# Design review: a minibinder for a PadR family regulator

The target is a PadR family transcriptional regulator from Pseudonocardia.

Target sequence: MMRSYVQAHLDLLLLAAIRAEPGDGAAVIRHLRERSGGKFAPSSQRVYAALHHLERNRLVERYPEPRRYTLTNSGRRSLEMKRKELDSFVAGVHAVLGQGGAKARPTRAPAASPGSRSPRRG

Starting binder sequence: SKILITKKQLLKLARPIYDILVKNFSDDDFDFGTDEDGLSSFVYYLDHLADELAEESDEEGDDDDEEVDLEEVFESILRMLQ

Nothing here has been assayed: all structures and all effects on binding are a model's predictions.

## Helix 2 and the flanking loop and helix

The first mutant, p.Ser40Glu in binder helix 2, leaves predicted affinity about where it is. Ser40 only grazes target His52 and Arg56, whereas the longer, acidic glutamate forms a salt bridge with Arg56. That arginine already pairs with binder Asp37, so a second partner may add little. The starting design remains the template, the best design so far and the basis of each new mutant.

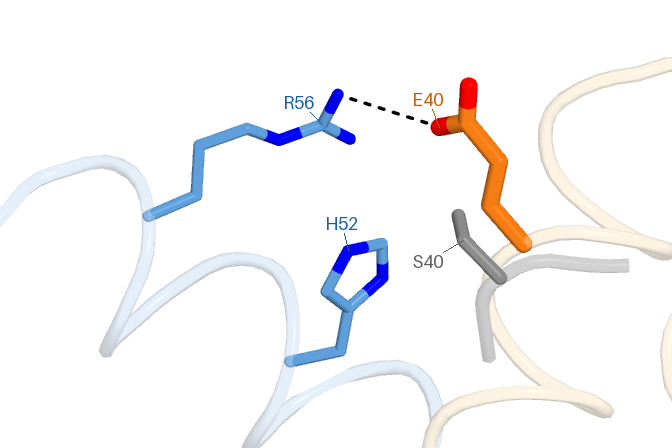
Binder p.Ser40Glu, with the old side chain in gray, the new one in orange, and target His52 and Arg56 in blue. Throughout, dashed lines are the polar contacts of just the one model drawn; only those that persist from model to model count as bonds in the text.

With p.Phe30Leu, in the loop before helix 2, predicted affinity decreases. Phe30 makes only marginal contact with target Gln45, yet the mutant cannot be placed on the target with confidence. So slight a contact does not explain the loss; the ring may instead help shape the loop.

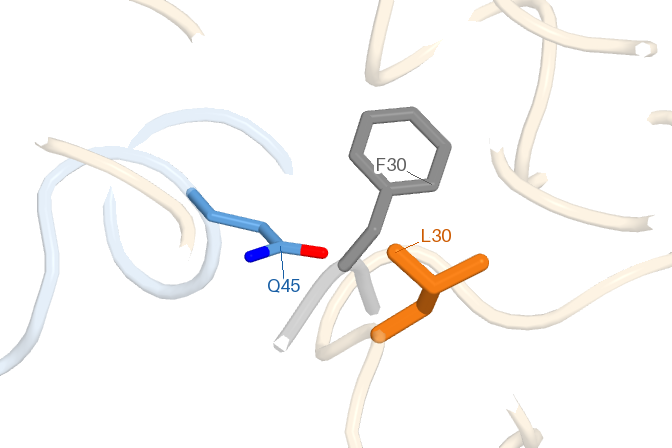
Binder p.Phe30Leu beside target Gln45.

The calculation is indifferent to p.Leu81Ser in helix 3. Leu81 has no consistent target partner, and the serine just brushes target Arg3. Elsewhere, binder Asp29 and Asp31 lose their backbone hydrogen bonds to target Gln45, while binder Asp31, Phe32 and Tyr45 gain packing against target Arg46, Ala49 and Gln45, respectively. These shifts may cancel, and the mutation is not kept.

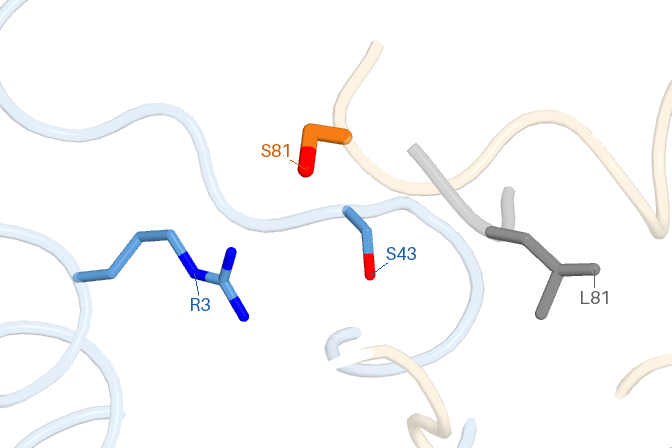
Binder p.Leu81Ser near target Arg3 and Ser43, with the old binder laid onto the new pose.

## The middle of helix 2 and target His52

The mutation p.Ser41Arg is strongly disfavored by the calculation. The small serine sits against target Ala49 and hydrogen-bonds to His52; with arginine, no reliable complex emerges. A long, positive side chain is probably hard to fit into this close approach to an arginine-rich surface.

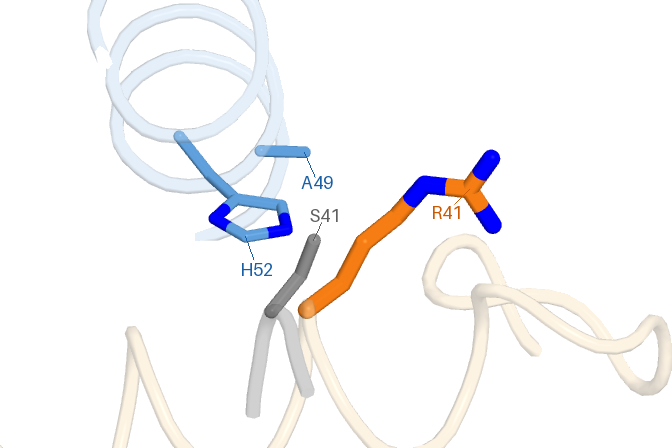
Binder p.Ser41Arg with target Ala49 and His52.

Combining p.Phe30Leu with p.Tyr44Val sharply decreases predicted affinity. In the template, binder Tyr44 lies against target Tyr48, Leu51, His52 and Tyr69 and hydrogen-bonds to target Glu55 and Tyr69. Valine has neither that reach nor a hydroxyl, and the mutant's placement is uncertain. Since p.Phe30Leu alone costs less, losing the tyrosine likely adds to the damage.

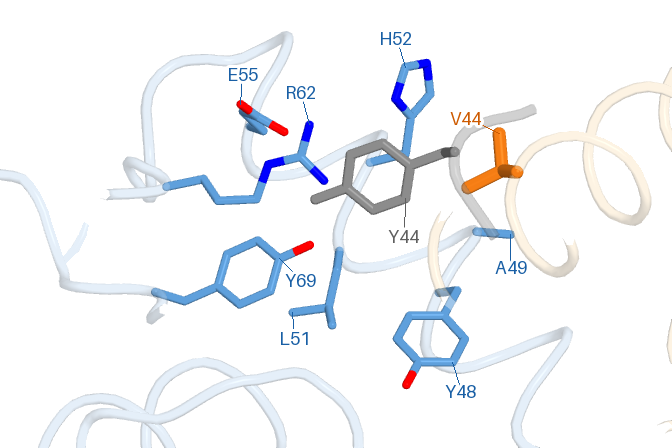
Binder p.Tyr44Val among target Tyr48, Leu51, His52, Glu55 and Tyr69.

The pair p.Asp31Leu and p.Tyr44Leu is also heavily disfavored by the calculation, which finds no convincing binding mode. Binder Asp31 ordinarily makes a salt bridge with target Arg46 and a backbone hydrogen bond to Gln45. Leucine cannot supply that charge, nor the ring and hydroxyl at position 44. Either loss could be responsible.

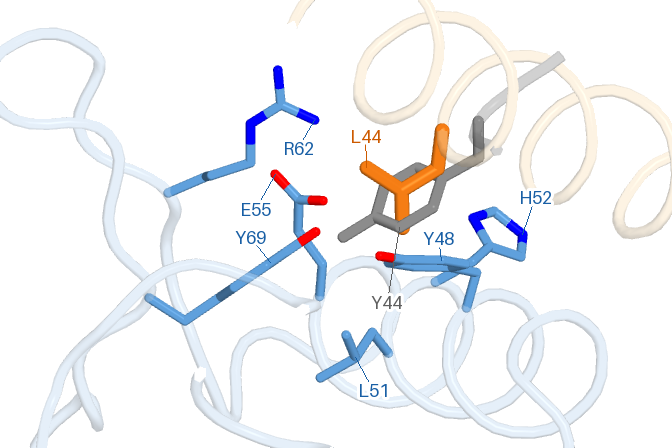
Binder p.Tyr44Leu facing target Tyr48, Leu51, His52, Glu55, Arg62 and Tyr69.

With p.Ser41Asp, predicted affinity increases. Aspartate keeps both of serine's contacts, resting on target Ala49 and hydrogen-bonding to His52, and binder Asp31 gains packing against target Gln45 and Arg46. A short carboxylate plausibly fits where arginine does not, while offering a good hydrogen-bond acceptor and a charge suited to the basic surroundings. This mutant becomes the template.

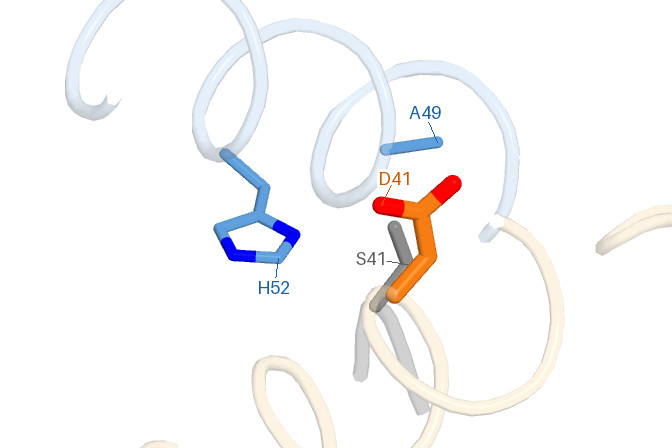
Binder p.Ser41Asp with target Ala49 and His52.

## Acidic and aromatic side chains along the binding face

Predicted affinity holds steady with p.Glu55Gln, farther along helix 2. In the current template, binder Glu55 forms a salt bridge with target Arg67, while the neutral glutamine finds no lasting partner. Binder Asp31 gains a hydrogen bond to target Ser43, which may compensate, or the bridge may simply be worth little. The template keeps Glu55.

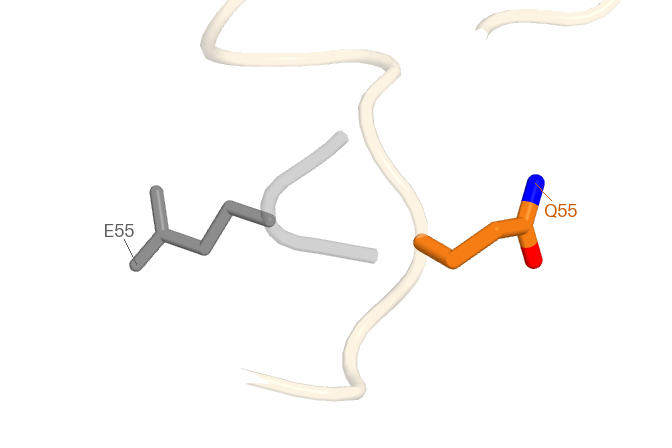
Binder p.Glu55Gln, with the old binder laid onto the new pose and no target residue near enough to draw.

A large decrease in predicted affinity follows p.Tyr44Glu with p.Glu55Asp. The model cannot settle on a complex, so the fate of the bridge from binder position 55 to target Arg67 is unknown. Glutamate at position 44 would put a negative charge beside target Leu51 and Glu55 in place of an aromatic ring. That is a plausible cause, though the pair does not isolate it.

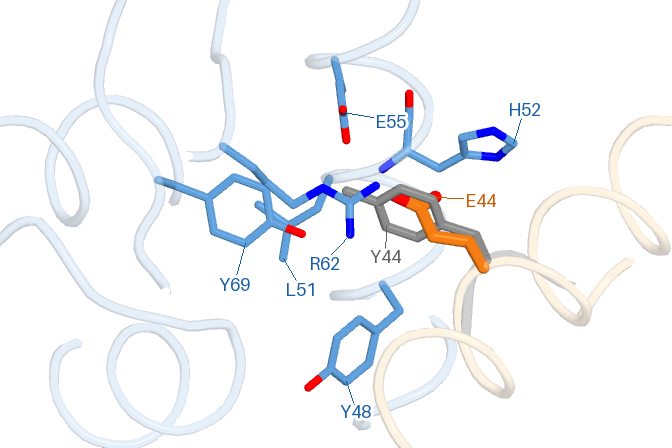
Binder p.Tyr44Glu laid onto the earlier design's pose, near target Tyr48, Leu51, His52, Glu55 and Tyr69.

The calculation disfavors p.Phe30Gln together with p.Tyr45His. Binder Tyr45 rests on target Tyr48; histidine retains this contact and adds packing and hydrogen bonds with target Ser44 and Gln45. In the loop, Gln30 skims target Arg3 and Arg46 instead of Gln45. Binder Asp29 and Asp31 lose their backbone hydrogen bonds to that glutamine, and Asp31 also stops packing against it. The loop's losses may outweigh the new contacts, but neither mutation can be blamed alone.

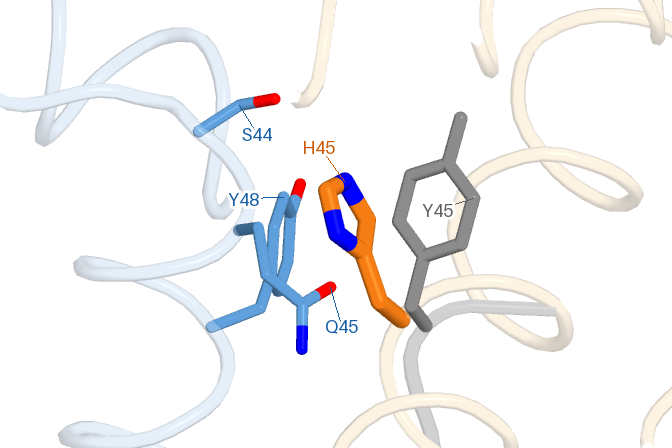
Binder p.Tyr45His with target Ser44, Gln45 and Tyr48.

For p.Tyr44Phe with p.Asp51Leu, predicted affinity decreases steeply and the docking becomes unreliable. Phenylalanine preserves the ring but lacks the hydroxyl for hydrogen bonds to target Glu55 and Tyr69. Leucine removes the charge that pairs binder Asp51 with target Arg67. Hydrophobic bulk seems unable to replace at least one of these polar interactions.

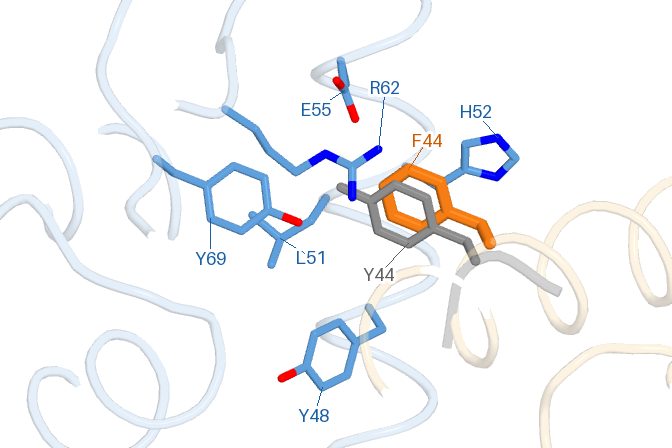
Binder p.Tyr44Phe among target Tyr48, Leu51, His52, Glu55, Arg62 and Tyr69.

The mutant carrying p.Phe32Trp and p.Asp41Ser is strongly disfavored by the calculation. In the template, binder Phe32 leans on target Gln45, and Asp41 engages target Ala49 and His52; the mutant has no trustworthy placement. Restoring serine gives up an earlier gain, but the starting design docks with that serine, which suggests that the bulkier tryptophan is poorly accommodated.

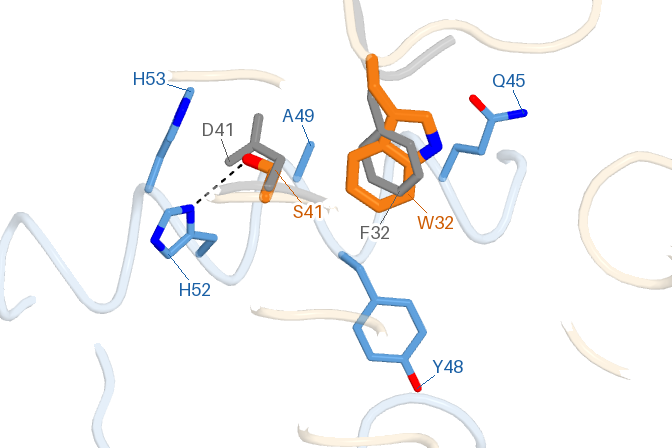
Binder p.Asp41Ser and p.Phe32Trp with target Gln45, Tyr48, Ala49, His52 and His53.

## Around target Arg62 and Tyr48

Introducing p.Asp47Trp into helix 2 decreases predicted affinity. The aspartate forms a salt bridge with Arg62 on a target strand, whereas tryptophan, for all its surface, makes no persistent contact. A new backbone hydrogen bond between binder Asp51 and target Arg67 apparently does not make up for the missing charge pair.

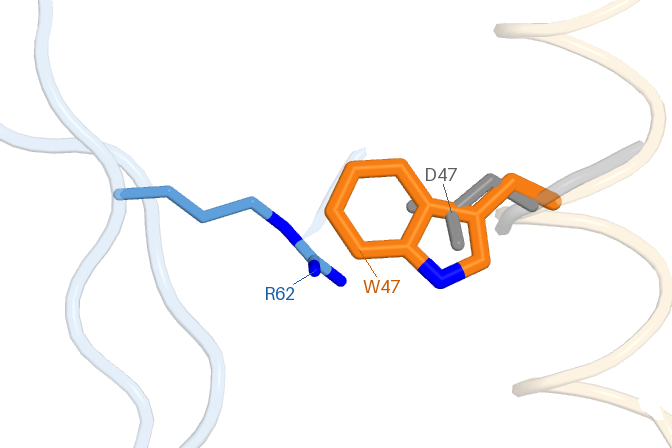
Binder p.Asp47Trp beside target Arg62.

One residue along, p.His48Asn is favored by the calculation. Binder His48 packs against target Tyr48 and Arg62 and hydrogen-bonds to Arg62 and Tyr69. Asparagine keeps all of this except the packing on Arg62, which binder Tyr44 takes up, and binder Asp31 gains a hydrogen bond to target Ser43. The smaller amide may preserve the polar links while letting its neighbors settle closer. Asn48 joins Asp41 in the template.

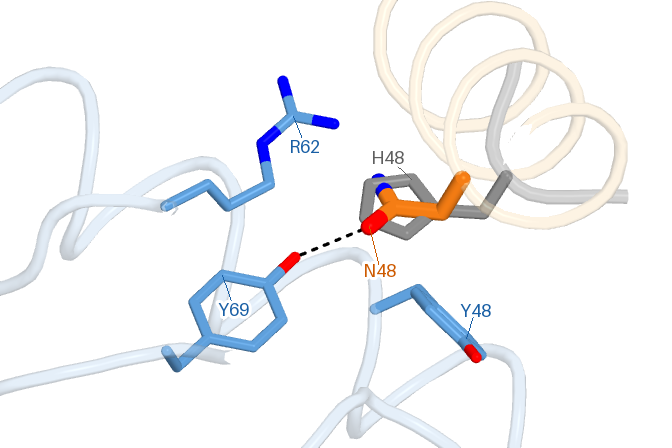
Binder p.His48Asn with target Tyr48, Arg62 and Tyr69.

The mutation p.Tyr45Met makes no appreciable difference to predicted affinity. Methionine lies against target Tyr48 as tyrosine does, suggesting that this contact needs no aromatic ring. Target Arg67 meanwhile exchanges its salt bridge with binder Glu55 for one with binder Glu66. Tyr45 stays in the template.

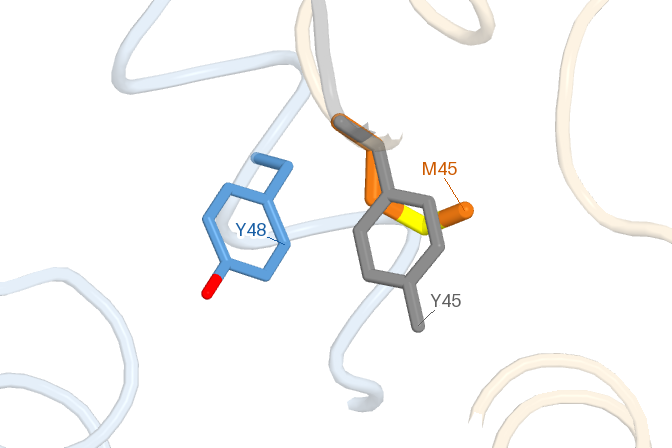
Binder p.Tyr45Met against target Tyr48.

## Around target Arg46 and Arg67

When p.Asp31Glu and p.Glu55Asp are made together, predicted affinity increases. Binder Glu31 keeps the contacts with target Ser43 and Gln45, and trades packing and a backbone hydrogen bond with Arg46 for a salt bridge. Binder Asp55 retains the bridge to target Arg67 and now also packs against it, while binder Glu66 adds another bridge there. Both charges are conserved, so better-matched reach is a likely explanation, although the credit cannot be divided. Both mutations enter the template.

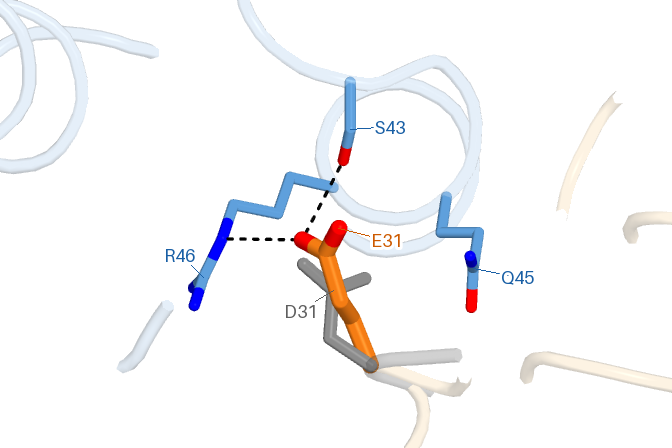
Binder p.Asp31Glu with target Ser43, Gln45 and Arg46.

Pairing p.Phe30His with p.Asp51Ser greatly decreases predicted affinity. Histidine, like phenylalanine, hardly reaches target Gln45. Serine still touches target Arg67 but loses aspartate's salt bridge and backbone hydrogen bond. Binder Asp29 and Met80 also lose backbone hydrogen bonds to target Gln45, and binder Tyr44 no longer packs against target Glu55. The lost charge and an altered loop could both contribute, and neither mutation is kept.

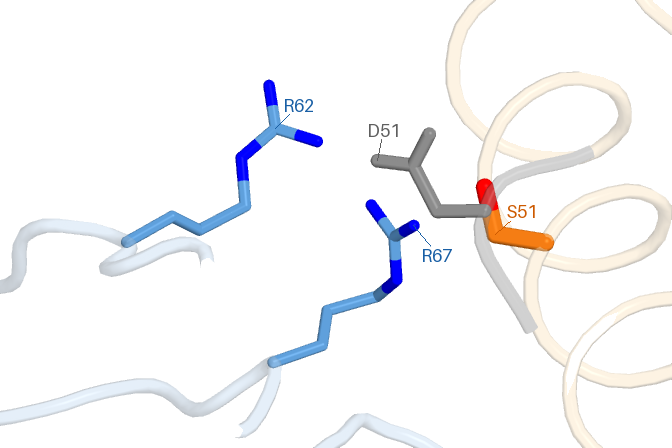
Binder p.Asp51Ser with target Arg62 and Arg67.

## The interface as a whole

The best design carries p.Asp31Glu, p.Ser41Asp, p.His48Asn and p.Glu55Asp. The calculation favors it by a wide margin over the starting binder and models its interface with confidence.

Final binder sequence: SKILITKKQLLKLARPIYDILVKNFSDDDFEFGTDEDGLSDFVYYLDNLADELADESDEEGDDDDEEVDLEEVFESILRMLQ

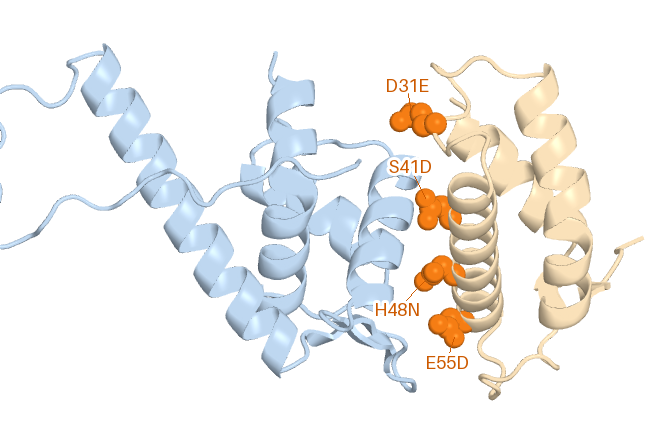
The final complex, with the target in pale blue, the binder in pale orange, and side chains that differ from the start as orange spheres.

The predictions favor a tyrosine at binder position 44, packed against target Tyr48, Leu51 and His52 and hydrogen-bonded to target Glu55 and Tyr69. Beside it they prefer compact polar side chains: aspartate at 41 for target His52, and asparagine at 48 for target Tyr69. Position 45 can cover target Tyr48 with either tyrosine or methionine.

Around this center, they favor acids facing the target's arginines: binder Glu31 for Arg46, Asp47 for Arg62, and Asp51, Asp55 and Glu66 for Arg67. Target Gln45 is held by binder Asp29, Glu31, Phe32 and Met80. An extra salt bridge is not automatically a gain, as position 40 shows.

They argue against arginine at 41, tryptophan at 47 and probably tryptophan at 32. Every mutant that replaces Phe30, Tyr44 or Asp51 is also disfavored, though the last two are changed only alongside other mutations. Phe30 is best retained even though it scarcely meets the target.